User: What surface does the binder cover?

Model: It covers a face of beta strands and flanking loops on a dirigent protein from Malvaceae, mixing hydrophobic patches with charged side chains. All structures and outcomes here are computational predictions, not experimental measurements.

User: Here are the sequences.

Target: MRGTLMLTWILIICLSQVAAQSQRQYYSETRPHIPRPIKVTNLHFFMHENLGGTNASAVIVAQSNITSNDNNSSVPFGTLFAVDDPLRIGPEPDSEVIGNAQGLSLLAGTNPRTSTTYFDFGFTTGKYNGSSISMFSRTDLELAVVGGRGRLRMATGFALLNPYLINATTVIIEFDVTLFHH

Starting binder: DDDDDDDNITTYTYTLEVTSKNGDILHIYVEYELDKDTGKVKRLFIEIIYKNADGNVAARQFTLSSRDGKYTQDDVEKLIEKLEKSAEKAMQ

Co-folded model of the target and the binder:
Amino acid sequence: MRGTLMLTWILIICLSQVAAQSQRQYYSETRPHIPRPIKVTNLHFFMHENLGGTNASAVIVAQSNITSNDNNSSVPFGTLFAVDDPLRIGPEPDSEVIGNAQGLSLLAGTNPRTSTTYFDFGFTTGKYNGSSISMFSRTDLELAVVGGRGRLRMATGFALLNPYLINATTVIIEFDVTLFHH
Amino acid sequence: DDDDDDDNITTYTYTLEVTSKNGDILHIYVEYELDKDTGKVKRLFIEIIYKNADGNVAARQFTLSSRDGKYTQDDVEKLIEKLEKSAEKAMQ
């Protein structure tokens, strides 16, 4: 007898949940998160940027109309750059392309002059093909990993940068990335 | 906040502008802050601007700040020499 009553209560609860789901909403049920172990993954690659000639990979896309810039720079505060640089396994210009960096850089500091960089690093080979990581921080020898997509979803971490080559037409930056993800 | 290191900071600048036969313009600006007590570079700013004669502009800016003192003045002077040599080659 009591088993029939408990089954009736279970059915009422289930029907109430189905009815709530039949109402169109932009969200679904909230439930507790069950934590999973955090993985640590190290990535190592080289970003190759061309500054000169017909194949420039970093370009100015917007500039401030304010004429009061410092006398020591030809790029005023508020200048915005678009970036589309290949990622390679090595510093050699013919080494394997493993992805690309797409993003922007904004000259957002005046004293001292500094920039802020956003990169999405999309991978096109190997285990992480179709996945990406996002970096957004002050442009320095360290960038913060603020997210990821695909197999790297919810990634956090940091990247250490080494200017491998800087000359008038070519910039090659070595990236040592530490990711924390599921 | 202790800023004692800032009291001994000297700022150095370097500028180069080269125009090619085609009317392309290459501009290089380097600015760095040297801690005279440690001999370490506290901040390095590099700006490389390539303006094509047809009006397209490519640019890269680096701000390199390191509290661990990875760079010396000699490192920056070597970088400037590389920039000069590559600029001459690219614009010839």

What does the first trial show, with Y to L at position 29, D to K at 37, Y to N at 50 and A to S at 58?

Model: I call binder residues by position, and target residues by names like L51. Position 50 starts against G52, and 58 against L51. The design ranks about level with the start, which remains the baseline. Serine hydrogen-bonds to L51's backbone and asparagine still meets G52, so the ring at 50 seems dispensable.

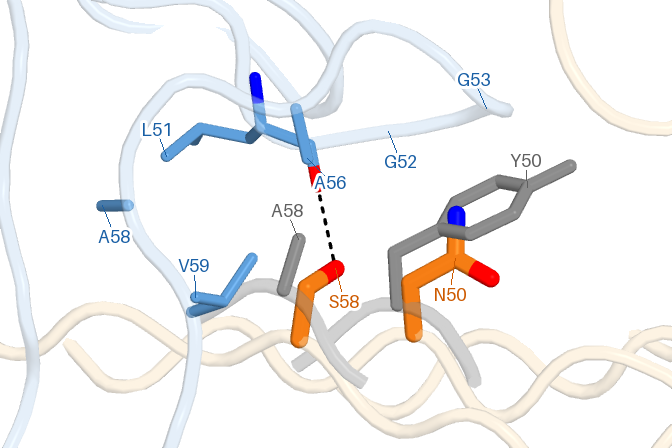
A to S at 58 and Y to N at 50 near L51 and G52, with old side chains gray, new ones orange and target residues blue. The close-ups each come from a single predicted structure, whose polar contacts are dashed; the text follows the consensus of the predictions, so the two can differ.

User: L to V at position 26, Q to E at 61 and S to Q at 86?

Model: Position 61 lies against F81 and L107, and 86 hydrogen-bonds to A168's backbone. These mutations are predicted to weaken binding. The F81 contact and that bond disappear, and a charge may sit poorly beside L107.

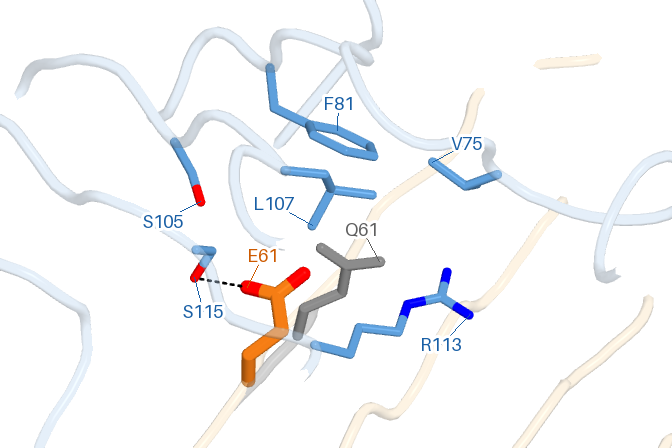
Q to E at 61 near F81, L107 and S115.

User: I to V at position 46, R to T at 60, L to Y at 64 and Y to F at 71?

Model: Position 60 forms a salt bridge with E49, and 64 touches L141. The set is predicted to be tolerated, leaving the baseline in place. Threonine hydrogen-bonds to E49, perhaps replacing the bridge, and tyrosine still meets L141.

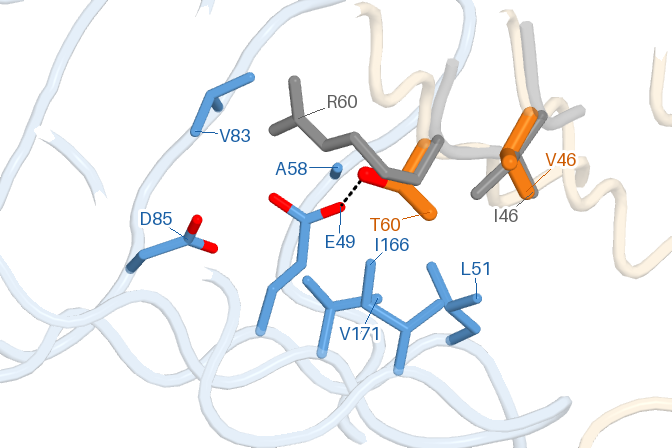
R to T at 60 and I to V at 46 near E49, L51 and I166.

User: R to L at position 43, A to R at 59 and F to Y at 62?

Model: These touch P112, F81 and the I166/V171 patch, respectively. The variant ranks worse. Arginine leaves F81 for I60 and S74, and position 57 loses its backbone bond to I60, suggesting disturbed strand pairing.

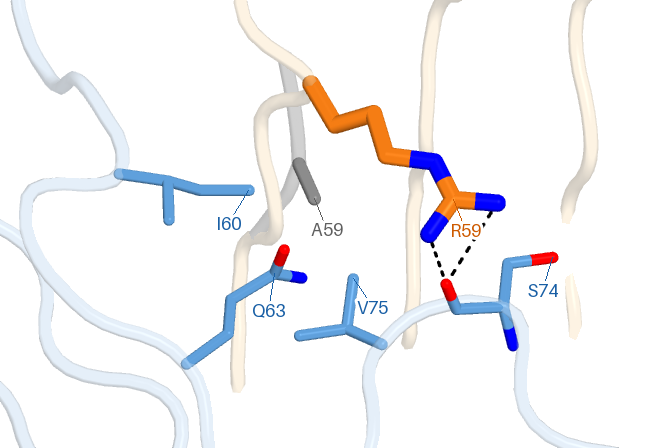
A to R at 59 near I60 and S74, with the old binder overlaid on the new pose.

User: T to K at position 15, N to R at 56, L to M at 64 and D to R at 68?

Model: Only 64 has a steady contact, with L141. This combination is predicted to strengthen binding and becomes the baseline. Methionine keeps L141, while the arginines reach G53 and T54 from 56 and L160 from 68, plausibly widening the interface.

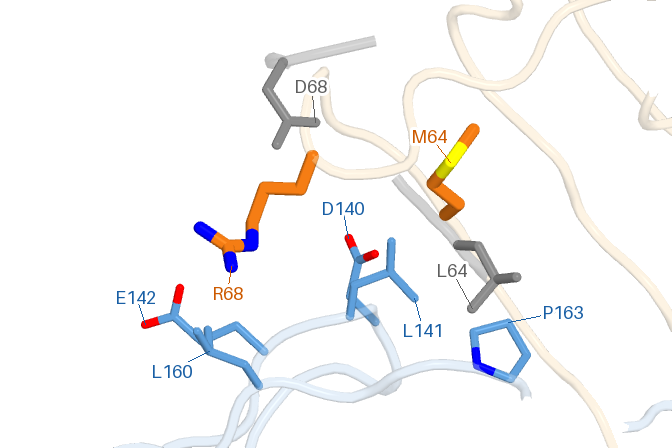
L to M at 64 and D to R at 68 near L141 and L160.

User: Y to R at position 29, I to V at 46 and L to E at 83?

Model: Position 29 grazes R113, 46 grazes I166, and helix position 83 rests on I166 and N167. The design ranks far worse. Glutamate abandons that patch and arginine brings positive charge beside R113; both probably cost, as the valine was tolerated earlier.

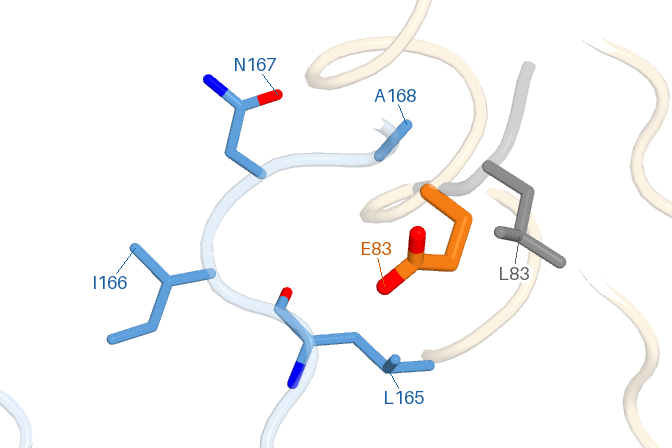
L to E at 83 near I166 and N167.

User: E to R at position 17, I to F at 25 and I to V at 48?

Model: Position 17 brushes N71 and N72, and 48 contacts L51 and A168. Predicted binding hardly changes, so the baseline stands. Valine keeps both partners, and arginine's new bonds to the N71 and N72 backbone bring no evident gain.

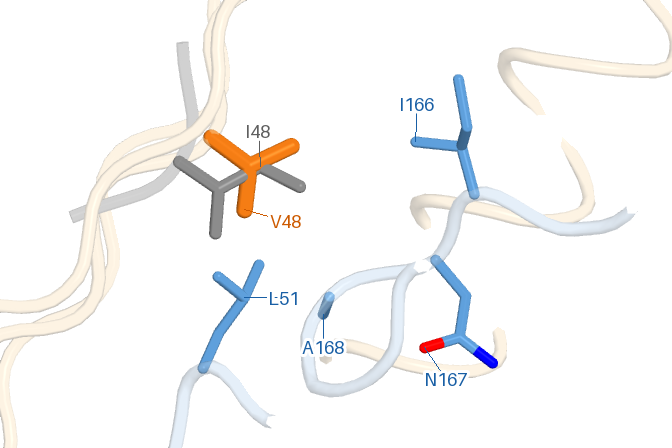
I to V at 48 near L51 and A168.

User: R to Y at position 43 alone?

Model: The arginine, on strand 3, lies against P112. The mutation is predicted to be advantageous and is carried forward. Tyrosine keeps P112 and hydrogen-bonds to R113's backbone. Removing a positive charge near R113 may also help.

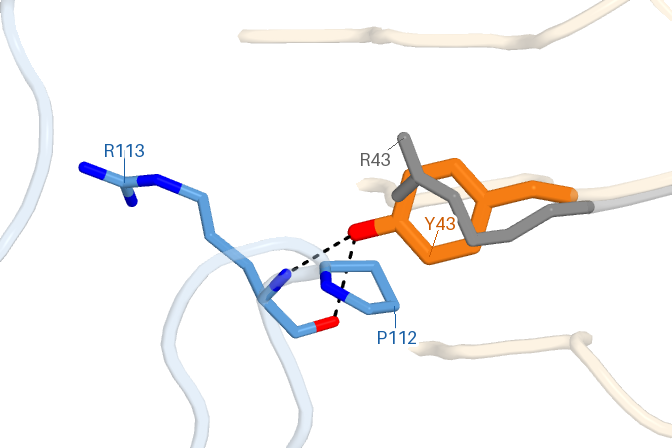
R to Y at 43 near P112 and R113.

User: Y to F at position 29 and G to L at 69?

Model: They only skim N72 and L141, respectively. The pair ranks better and joins the baseline. Phenylalanine settles against N72, S73 and R113 while leucine stays peripheral, which suggests, without proving, that the ring matters more.

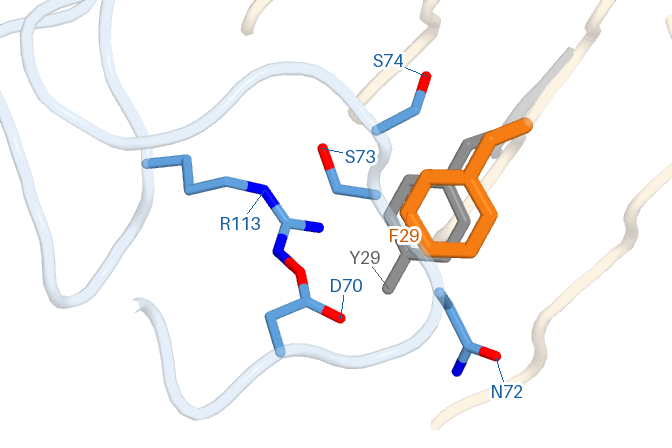
Y to F at 29 near N72, S73 and R113.

User: F to R at position 29, E to Q at 47, L to G at 79 and S to N at 86?

Model: Position 29 has those three partners, 47 hydrogen-bonds to S73 and S74, 79 covers I166, and 86 meets N167 and A168. Weaker binding is predicted. Arginine bridges to D70 but approaches R113's like charge, glutamine drops the serine bonds, and glycine leaves I166; any could contribute.

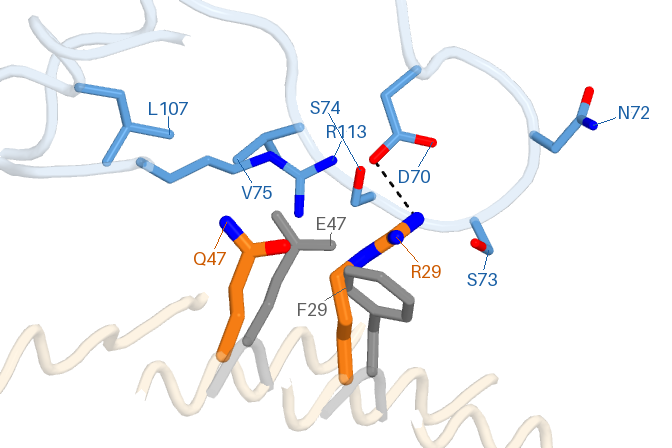
F to R at 29 and E to Q at 47 near D70, S74 and R113.

User: F to Y at position 29, V to R at 57 and R to P at 68?

Model: Besides the ring's loop contacts, 57 pairs with I60, and 68 hydrogen-bonds to the L141 and L161 backbone. This ranks worse. The I60 pairing survives, but proline loses its contacts and tyrosine gives up N72 and S73, either of which may explain it.

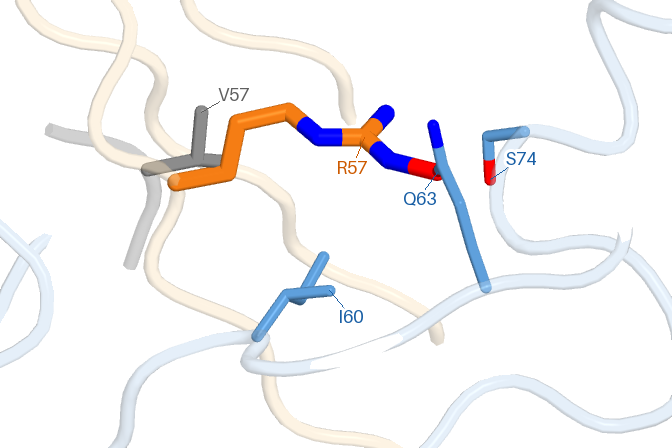
V to R at 57 near I60 and Q63.

User: L to F at position 26, I to V at 48, S to D at 65 and A to L at 87?

Model: Positions 26, 48 and 87 sit by A168, while 65 hydrogen-bonds to D140. The set is predicted to be severely damaging. Aspartate faces D140's negative charge, and 66 and 68 lose hydrogen bonds too, so repulsion probably unsettles this loop.

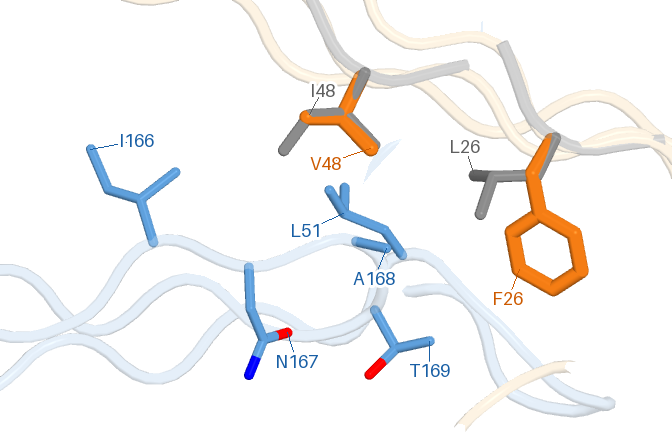
I to V at 48 and L to F at 26 near L51, A168 and T169.

User: A to L at position 59 alone?

Model: Alanine touches I60 and F81, and its backbone pairs with the target's A58. The ranking barely moves, and alanine stays. Leucine keeps these and adds V75, perhaps offset by position 61 losing F81.

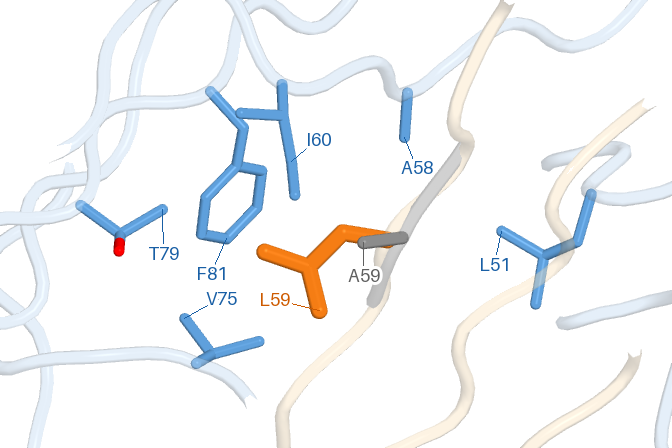
A to L at 59 near I60, V75 and F81.

User: I to V at position 48 and Q to S at 61?

Model: Position 48 contacts L51 and A168, and 61 spans F81 and L107. Binding is predicted to weaken. Valine again keeps its partners, so the likelier cause is serine, which hardly reaches F81 and misses L107.

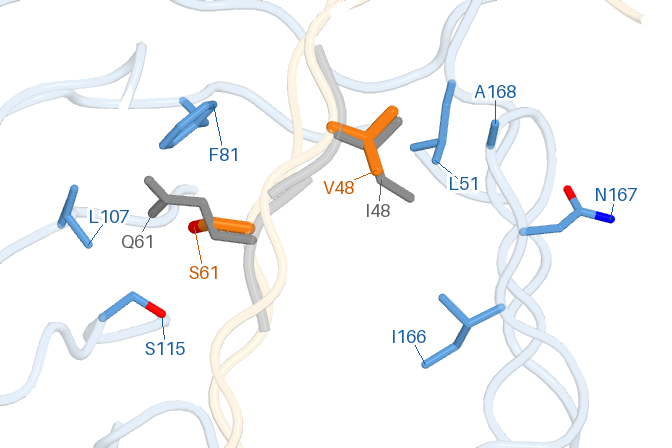
I to V at 48 and Q to S at 61 near L51, F81 and L107.

User: F to W at position 29, R to L at 56, A to P at 59 and R to K at 68?

Model: Their partners include R113, G53, the target's A58 and L161, respectively. The design ranks worse. All four contacts fade or vanish, and the binder shifts. Proline lacks a backbone NH and probably disrupts strand pairing.

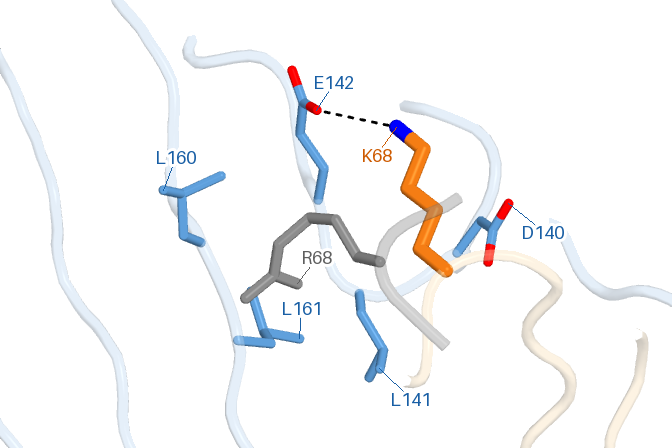
R to K at 68 near D140, L141 and E142.

User: L to V at position 26, Y to N at 50 and F to M at 62?

Model: Position 26 grazes A168, 50 lies on L51, G52 and T169, and 62 covers I166, V171 and I173. The trio is predicted to be advantageous and becomes the baseline. Asparagine hydrogen-bonds to the L51 and A168 backbone, while methionine keeps only I166. Those bonds may help, though this asparagine brought no gain in the first trial's combination.

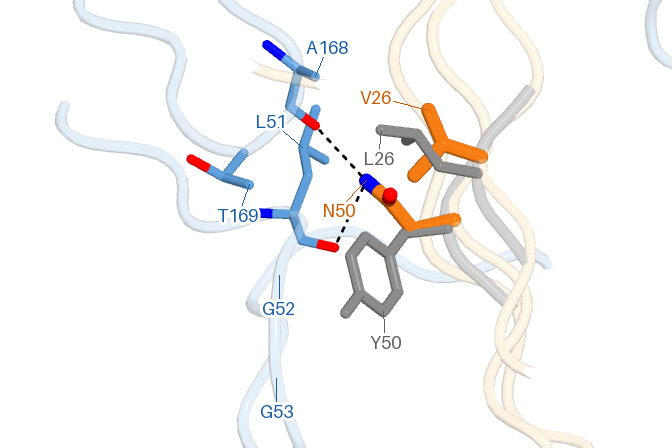
Y to N at 50 and L to V at 26 near L51 and A168.

User: K to S at position 15, F to Y at 45 and R to S at 60?

Model: They contact N72, R113 and the E49/L51 pair, respectively. The mutations are predicted to be tolerated, and the baseline holds. Tyrosine stays on R113, and serine 60 hydrogen-bonds to E49, again suggesting the salt bridge is optional.

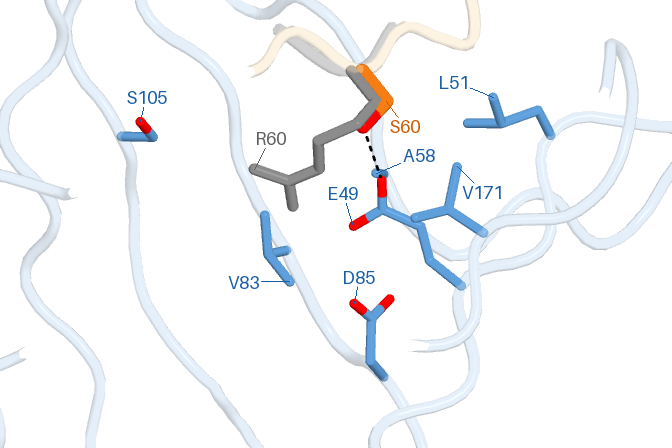
R to S at 60 near E49 and L51.

User: F to A at position 45, A to E at 58 and R to G at 60?

Model: Position 45 rests on R113, 58 and 60 on L51, and 60 bridges to E49. This ranks far worse. All those contacts go and the binder moves, probably because several anchors disappear together.

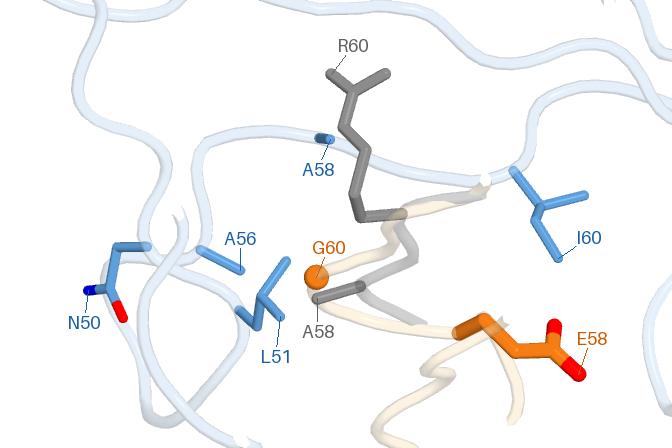
R to G at 60 and A to E at 58 near L51 and I60, with the old binder overlaid on the new pose.

User: Which design is best overall?

Model: The baseline that gains methionine at position 62. It ranks far better than the start, with a confidently predicted interface.

Final binder: DDDDDDDNITTYTYKLEVTSKNGDIVHIFVEYELDKDTGKVKYLFIEIINKNADGRVAARQMTMSSRRLKYTQDDVEKLIEKLEKSAEKAMQ

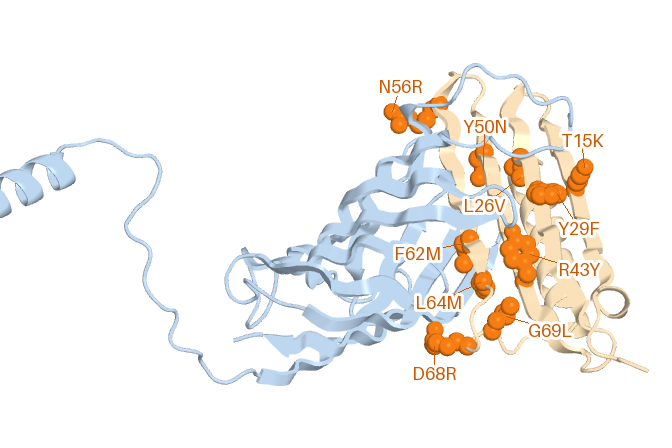
The final complex, with the target pale blue, the binder pale orange and changed side chains as orange spheres.

User: What does this target want from a binder?

Model: The predictions favor strand 4 pairing with the target's A58 and I60 through positions 59 and 57, with a small residue at 58, glutamine at 61 and a hydrogen-bond donor for E49 at 60. They favor aromatic rings at 29, 43 and 45 around P112 and R113, and hydrophobic side chains at 48, 62, 64, 79 and 83 for L51, L141 and I166. Asparagine at 50, serine at 65 and 86, and arginine at 68 supply hydrogen bonds around the rim.

Judging mostly from grouped mutations, they disfavor positive charge beside R113, negative charge beside D140 or I166, arginine or proline at 59, and trimming away the side chains that reach F81, E49 or R113.